Client: The target is a 4-vinyl reductase 4VR domain-containing protein from Novosphingobium: MSVVVGKVGPNAIIQLADVLADRIGLEERAAALRAAGLAHYLACDPERMTDEREAAALHKVVQARLPQEWDELSWEAGERTAGYLLEHRIPKPAQWLLKRLPPAWSARLLLRAISAHAWTFAGSGAFSARIERGAIVIEIAQNPIAMPSCPWHRGVFTRLFRELVSPRVLVLQERCCAQGERACIFRIGWT

The starting minibinder is: QNKKLEKKIEKLFDKLFDIYFKVSNEDDEGDGDGEEEEEEEEEIEEEIEELIKEFKEVLKALRQ

This is the structural model for those sequences.
Amino acid sequence: MSVVVGKVGPNAIIQLADVLADRIGLEERAAALRAAGLAHYLACDPERMTDEREAAALHKVVQARLPQEWDELSWEAGERTAGYLLEHRIPKPAQWLLKRLPPAWSARLLLRAISAHAWTFAGSGAFSARIERGAIVIEIAQNPIAMPSCPWHRGVFTRLFRELVSPRVLVLQERCCAQGERACIFRIGWT
Amino acid sequence: QNKKLEKKIEKLFDKLFDIYFKVSNEDDEGDGDGEEEEEEEEEIEEEIEELIKEFKEVLKALRQ
Repeated sequence: MSVVVGKVGPNAIIQLADVLADRIGLEERAAALRAAGLAHYLACDPERMTDEREAAALHKVVQARLPQEWDELSWEAGERTAGYLLEHRIPKPAQWLLKRLPPAWSARLLLRAISAHAWTFAGSGAFSARIERGAIVIEIAQNPIAMPSCPWHRGVFTRLFRELVSPRVLVLQERCCAQGERACIFRIGWT
Repeated sequence: QNKKLEKKIEKLFDKLFDIYFKVSNEDDEGDGDGEEEEEEEEEIEEEIEELIKEFKEVLKALRQ
């Protein structure tokens, strides 16, 4: 295949593996990583952007191995990913400002930051977004790490927007690449 | 009037993120340089402090 490969940030792997260890056990973390072809992450987490296919493989393996639990596990991995961003990537002064603005302003500003850094989670997918009254709509066409109903993405967006915009935020996935659509479409509403 | 203040807030927000990203080269793709000099750290901290001060002034204006 071409040497140019889409990449995503390491949290899609790190956080799901950590959730597996915490909620199921270290043996399941190891088994899932091995089954995904990611044994090299058993002793050392990825530190940088990784091939998007690695994250996709792990998420698919977890669904296959734990069909009754994977949705909640993936959701929690998304929440932890947002927690990492809040702790390490989003400047504290920016968070302070967002929390003091009206939700419509905070959502717009947060979307600007998300859009500028969408390459970290959209990989080879095509990111776009629009603002509607009381909501933001995010689209990722040909999302390389889509899963049915995308619980990881929903967990990330829910945690970030609830923390920085409004505790009333609800995130719905209106369309999903893993369910036959051309794009994953997420509606993030705070009314 | 609200649009003028909104644009000022957007400008400050964008600058804060731009400065922060320059400090955090390790977050970018690849194995970039990542090295920081003590003088560069001090300049970035001063810019952040100035942006925080400006944010506080904008927030005061918004509450008026």

Where do they meet?

Consultant: The binder's two helices cover a largely helical, hydrophobic target patch from Arg89 to His117, which also carries Arg100, Arg108 and Arg112. Below, residues numbered 89 or higher are the target's, and the rest are the binder's. Every structure and binding outcome is predicted, and none is measured.

Client: Does Glu6Phe + Asp28Glu improve binding, or is it a liability?

Consultant: It improves predicted binding and becomes the working design. In the first helix, Glu6 touched Trp105 and formed a salt bridge with Arg108. Phe6 packs against both and adds Leu109, so hydrophobic coverage may outweigh the lost charge pair. Position 28 makes no lasting contact.

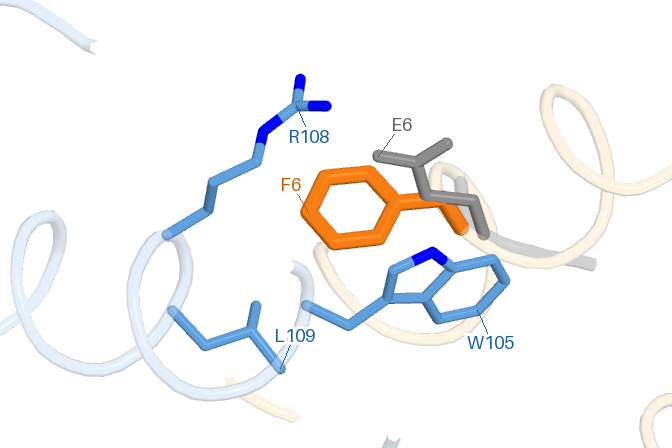
Glu6Phe beside Trp105, Arg108 and Leu109, with the old side chain gray, the new orange and target residues blue. Throughout, dashed lines are the polar contacts of just the one model drawn; only those that persist from model to model count as bonds in the text.

Client: How does Phe6Ile + Phe17Arg stack up against the working design?

Consultant: Far behind in predicted binding, with no reliable pose. Phe6 loses its ring, and a charge replaces Phe17, which lay against Pro91, Ala94, Ala113 and His117. Either could be responsible.

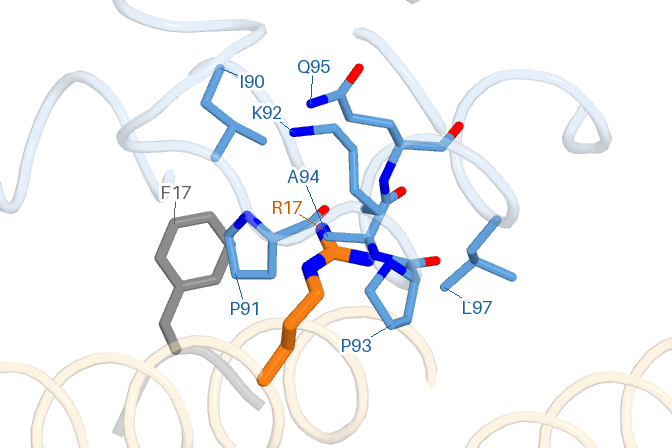
Phe17Arg overlaid on the earlier pose, near Ile90, Pro91 and Ala94.

Client: What verdict would you give Asn2Lys + Leu5Trp?

Consultant: Strongly unfavourable; predicted binding drops and the binder's placement becomes uncertain. Both original residues touched Trp105, where extra bulk or charge may fit poorly.

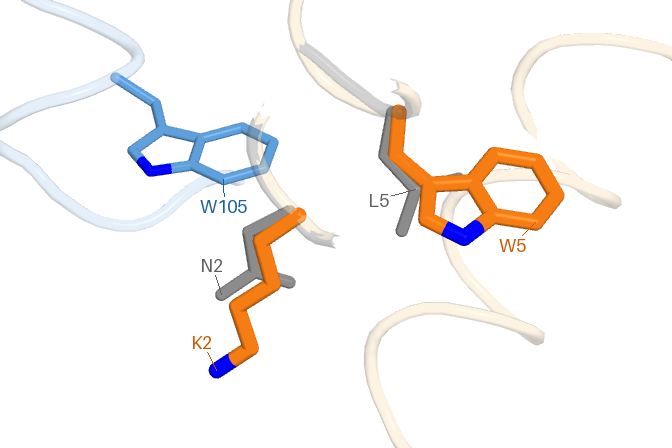
Leu5Trp and Asn2Lys with Trp105.

Client: Does Gln1Asn + Leu59Val help or hurt?

Consultant: It greatly improves predicted binding and is carried forward. In the second helix, Val59 keeps Trp96 and Arg100 but gives up Leu97 and Leu101, while Ile9 gains Leu97 and Phe55 gains Pro93. A smaller side chain may let the helices settle better. Position 1 has no steady contact.

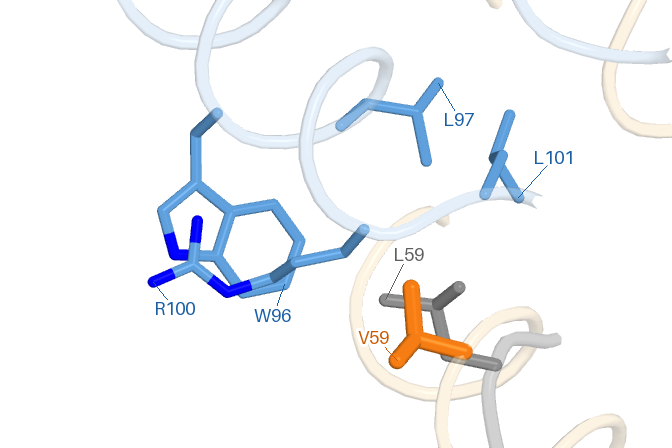
Leu59Val among Trp96, Leu97, Arg100 and Leu101.

Client: How does Asn2Lys + Phe17Met compare?

Consultant: It falls behind in predicted binding. Lys2 only grazes Trp105, and Met17 keeps Pro91 but loses Ala94 and Ala113. Either loss could matter.

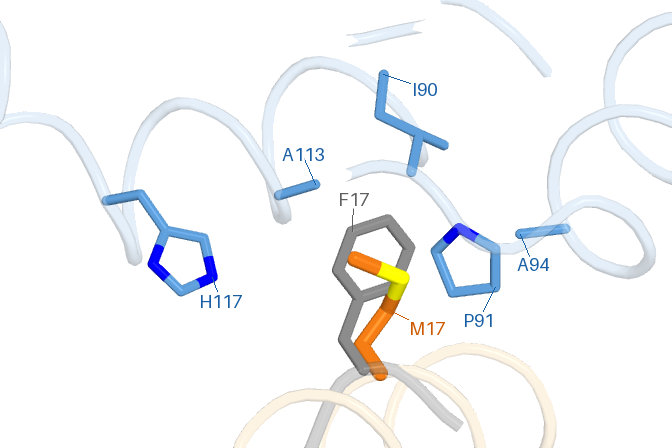
Phe17Met near Pro91, Ala94 and Ala113.

Client: Your verdict on Ile9Leu + Arg63Phe?

Consultant: Predicted binding falls sharply, and no dependable pose emerges. Ile9 lay against Leu97 and Trp105, and Arg63 sat near the like-charged Arg100. Removing that repulsion sounds helpful, so the contacts offer no explanation.

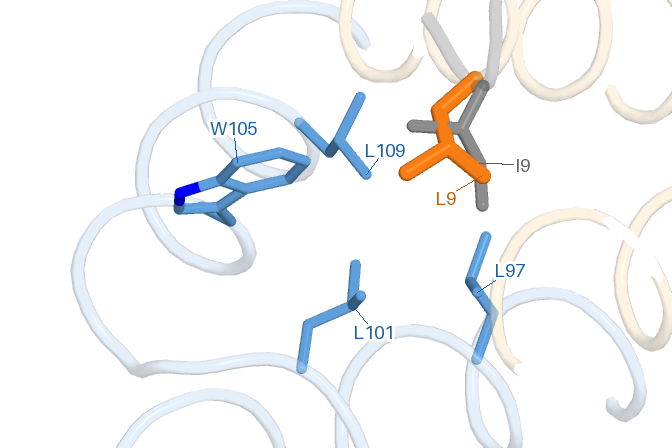
Ile9Leu among Leu97, Leu101, Trp105 and Leu109.

Client: Is Phe21Asp + Val23Met a gain or a liability?

Consultant: A predicted gain, and this mutant becomes the working design. Where Phe21 rested against His117, Asp21 hydrogen-bonds to it, and Phe17 now touches it too. That histidine seems to suit a polar partner. Met23 makes no steady contact.

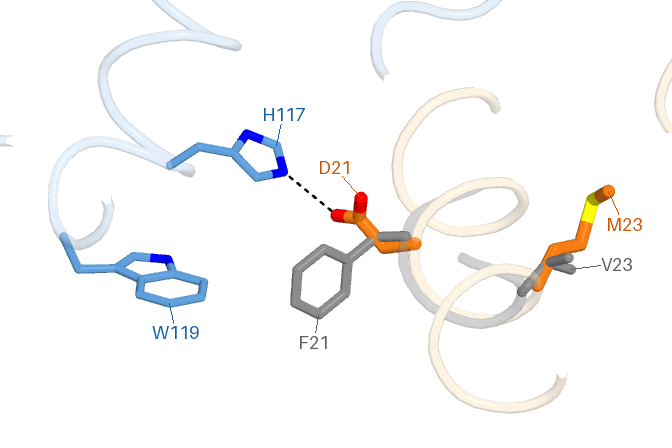
Phe21Asp and Val23Met, shown with His117 and Trp119.

Client: Where does Asp21Leu + Phe55Leu stand?

Consultant: Far behind on predicted binding. Leu21 cannot make the His117 hydrogen bond, and Leu55 keeps Leu97 but loses Pro93. Leu16 also leaves Pro91, so both replacements may loosen the fit.

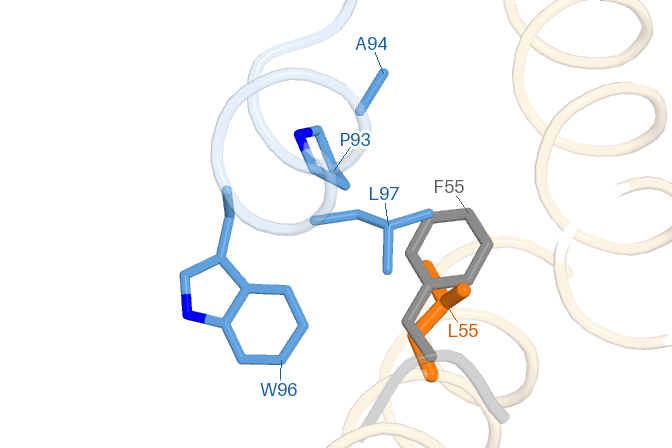
Phe55Leu near Pro93, Trp96 and Leu97.

Client: How would you judge Leu16Phe + Arg63Glu?

Consultant: Strongly unfavourable for predicted binding. Leu16 nestled against Pro91, Pro93 and Ala94; Phe16 keeps only Pro93, perhaps because it is too bulky. Glu63 forms no steady pairing with Arg100, and Lys56 loses Trp96.

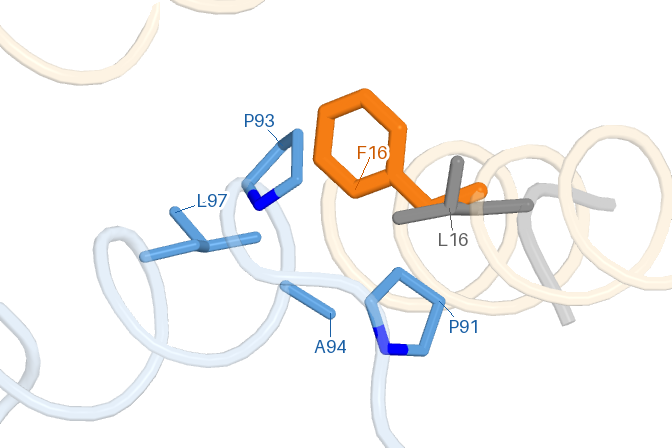
Leu16Phe beside Pro91, Pro93 and Ala94.

Client: Does Ile9Leu + Asp18Arg help or hurt?

Consultant: Neither; it's predicted to be neutral, so the working design stays. Leu9 keeps Leu97 and Trp105 and trades Leu109 for Leu101, while position 18 stays off the target. This tolerance casts suspicion on Arg63Phe in the earlier pairing.

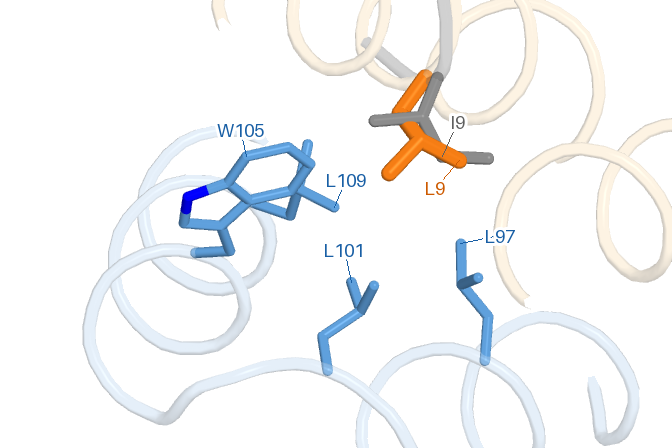
Ile9Leu with Leu97, Leu101, Trp105 and Leu109.

Client: How does Ile9Leu + Phe17Met stack up?

Consultant: Roughly level in predicted binding, and it isn't adopted. Leu9 adds Leu101, while Met17 keeps Pro91 but loses Ala113 and His117. The changes may offset each other, or Asn2Lys may have been the earlier liability.

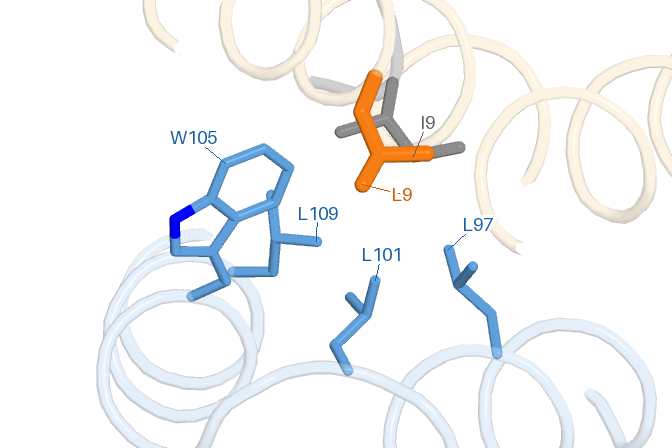
Ile9Leu amid Leu97, Leu101, Trp105 and Leu109.

Client: What's the verdict on Ile48Tyr + Phe55Met?

Consultant: Unfavourable; predicted binding goes down. Tyr48 newly reaches Pro93 and Met55 adds Trp96, but Leu16 loses Pro91 and Phe17 loses His117. Gains on the second helix may unseat the first.

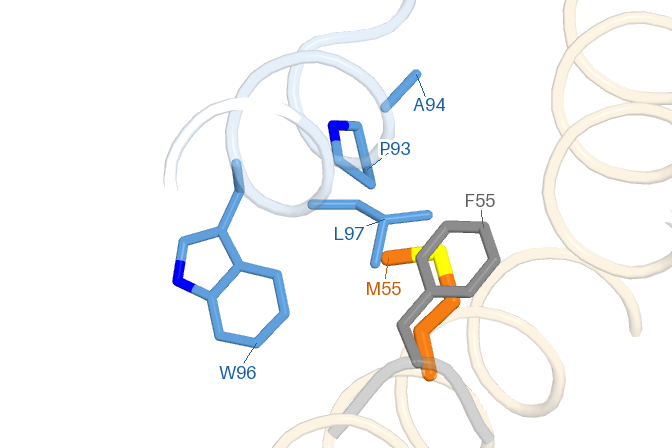
Phe55Met by Pro93, Trp96 and Leu97.

Client: Does Glu10Asp + Asp21Ser improve binding?

Consultant: It's a predicted liability. The shorter Asp10 still touches Leu109 and pairs with Arg112, but packs less against the arginine. Ser21 loses the His117 hydrogen bond, which seems the likelier cost.

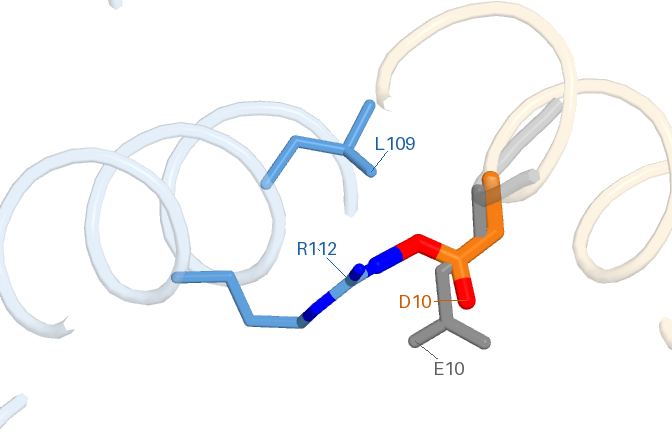
Glu10Asp next to Leu109 and Arg112.

Client: How does Ser24His + Ile52His compare?

Consultant: About level in predicted binding, so the working design is unchanged. His24 rests against Arg89, which serine only brushed, and His52 adds Trp96 to Pro93. Ile9 loses Leu97, perhaps cancelling those gains.

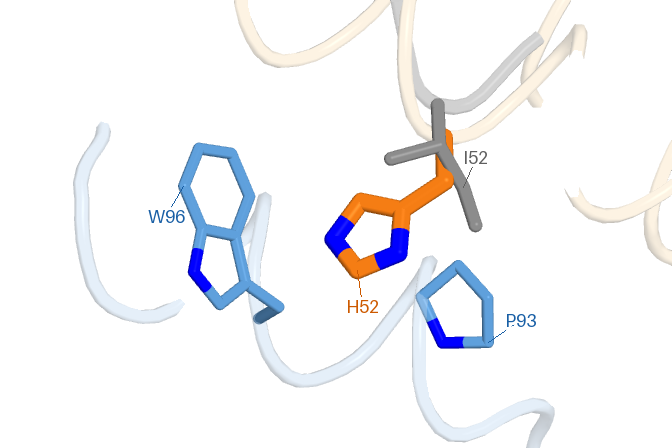
Ile52His beside Pro93 and Trp96.

Client: Your verdict on Ile48Trp + Arg63Asp?

Consultant: Predicted binding goes far down, although Trp48 reaches Pro93 and Asp63 forms a salt bridge with Arg100. Lys56 loses Trp96 and Leu62 loses Trp105, suggesting that the new contacts shift the second helix.

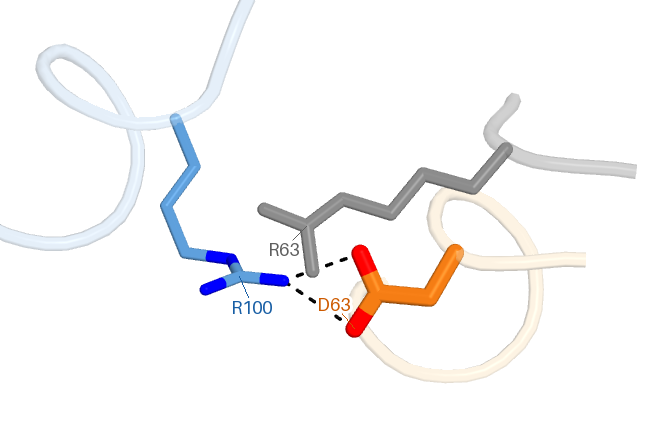
Arg63Asp with Arg100.

Client: Is Asn2Trp + Val59Tyr an improvement or a liability?

Consultant: A large predicted liability. Neither new ring holds a steady contact, whereas Asn2 touched Trp105 and Val59 touched Trp96 and Arg100. Leu5 and Ile9 also lose Trp105, so bulk may push this end away.

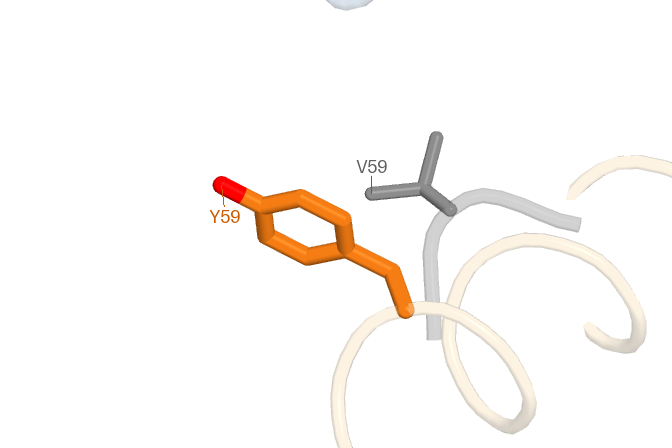
Val59Tyr with the old binder overlaid on the new pose, and no target residue close enough to draw.

Client: Which design is best overall?

Consultant: The one carrying Gln1Asn + Glu6Phe + Phe21Asp + Val23Met + Asp28Glu + Leu59Val. It is predicted to bind far better than the start, with a confidently modelled interface: NNKKLFKKIEKLFDKLFDIYDKMSNEDEEGDGDGEEEEEEEEEIEEEIEELIKEFKEVVKALRQ

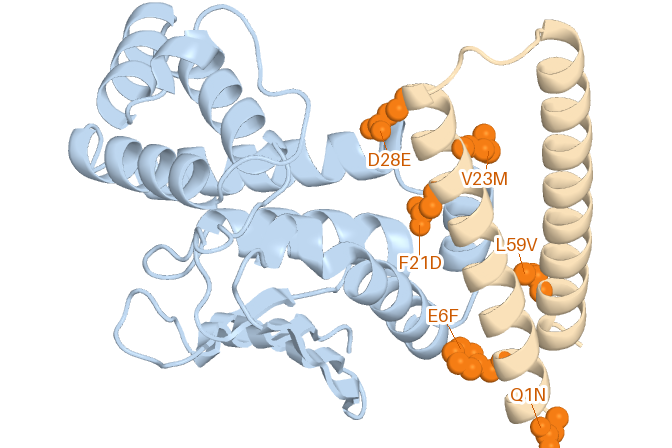
The whole final complex, with the target pale blue, the binder pale orange and changed side chains as orange spheres.

Client: What does this target want from a binder?

Consultant: The replacements came in pairs, so credit to any one is an inference. The predictions favor a hydrophobic stripe on the first helix: Leu5 and Phe6 at Trp105, isoleucine or leucine at position 9, Phe13 against Leu98 and Leu109, and Leu16 and Phe17 at Pro91. Polar partners flank it, with Glu10 and Asp14 pairing with Arg112, and Asp21 hydrogen-bonding to His117. On the second helix, they favor Phe55 over Pro93 and Leu97, and a compact Val59 by Trp96 and Arg100.

They argue against extra bulk at positions 2, 5, 16, 48 and 59, arginine at 17, and giving up Asp21 or Phe55. They also favor keeping Arg63 despite the neighbouring Arg100, since every mutant that replaces it fares far worse.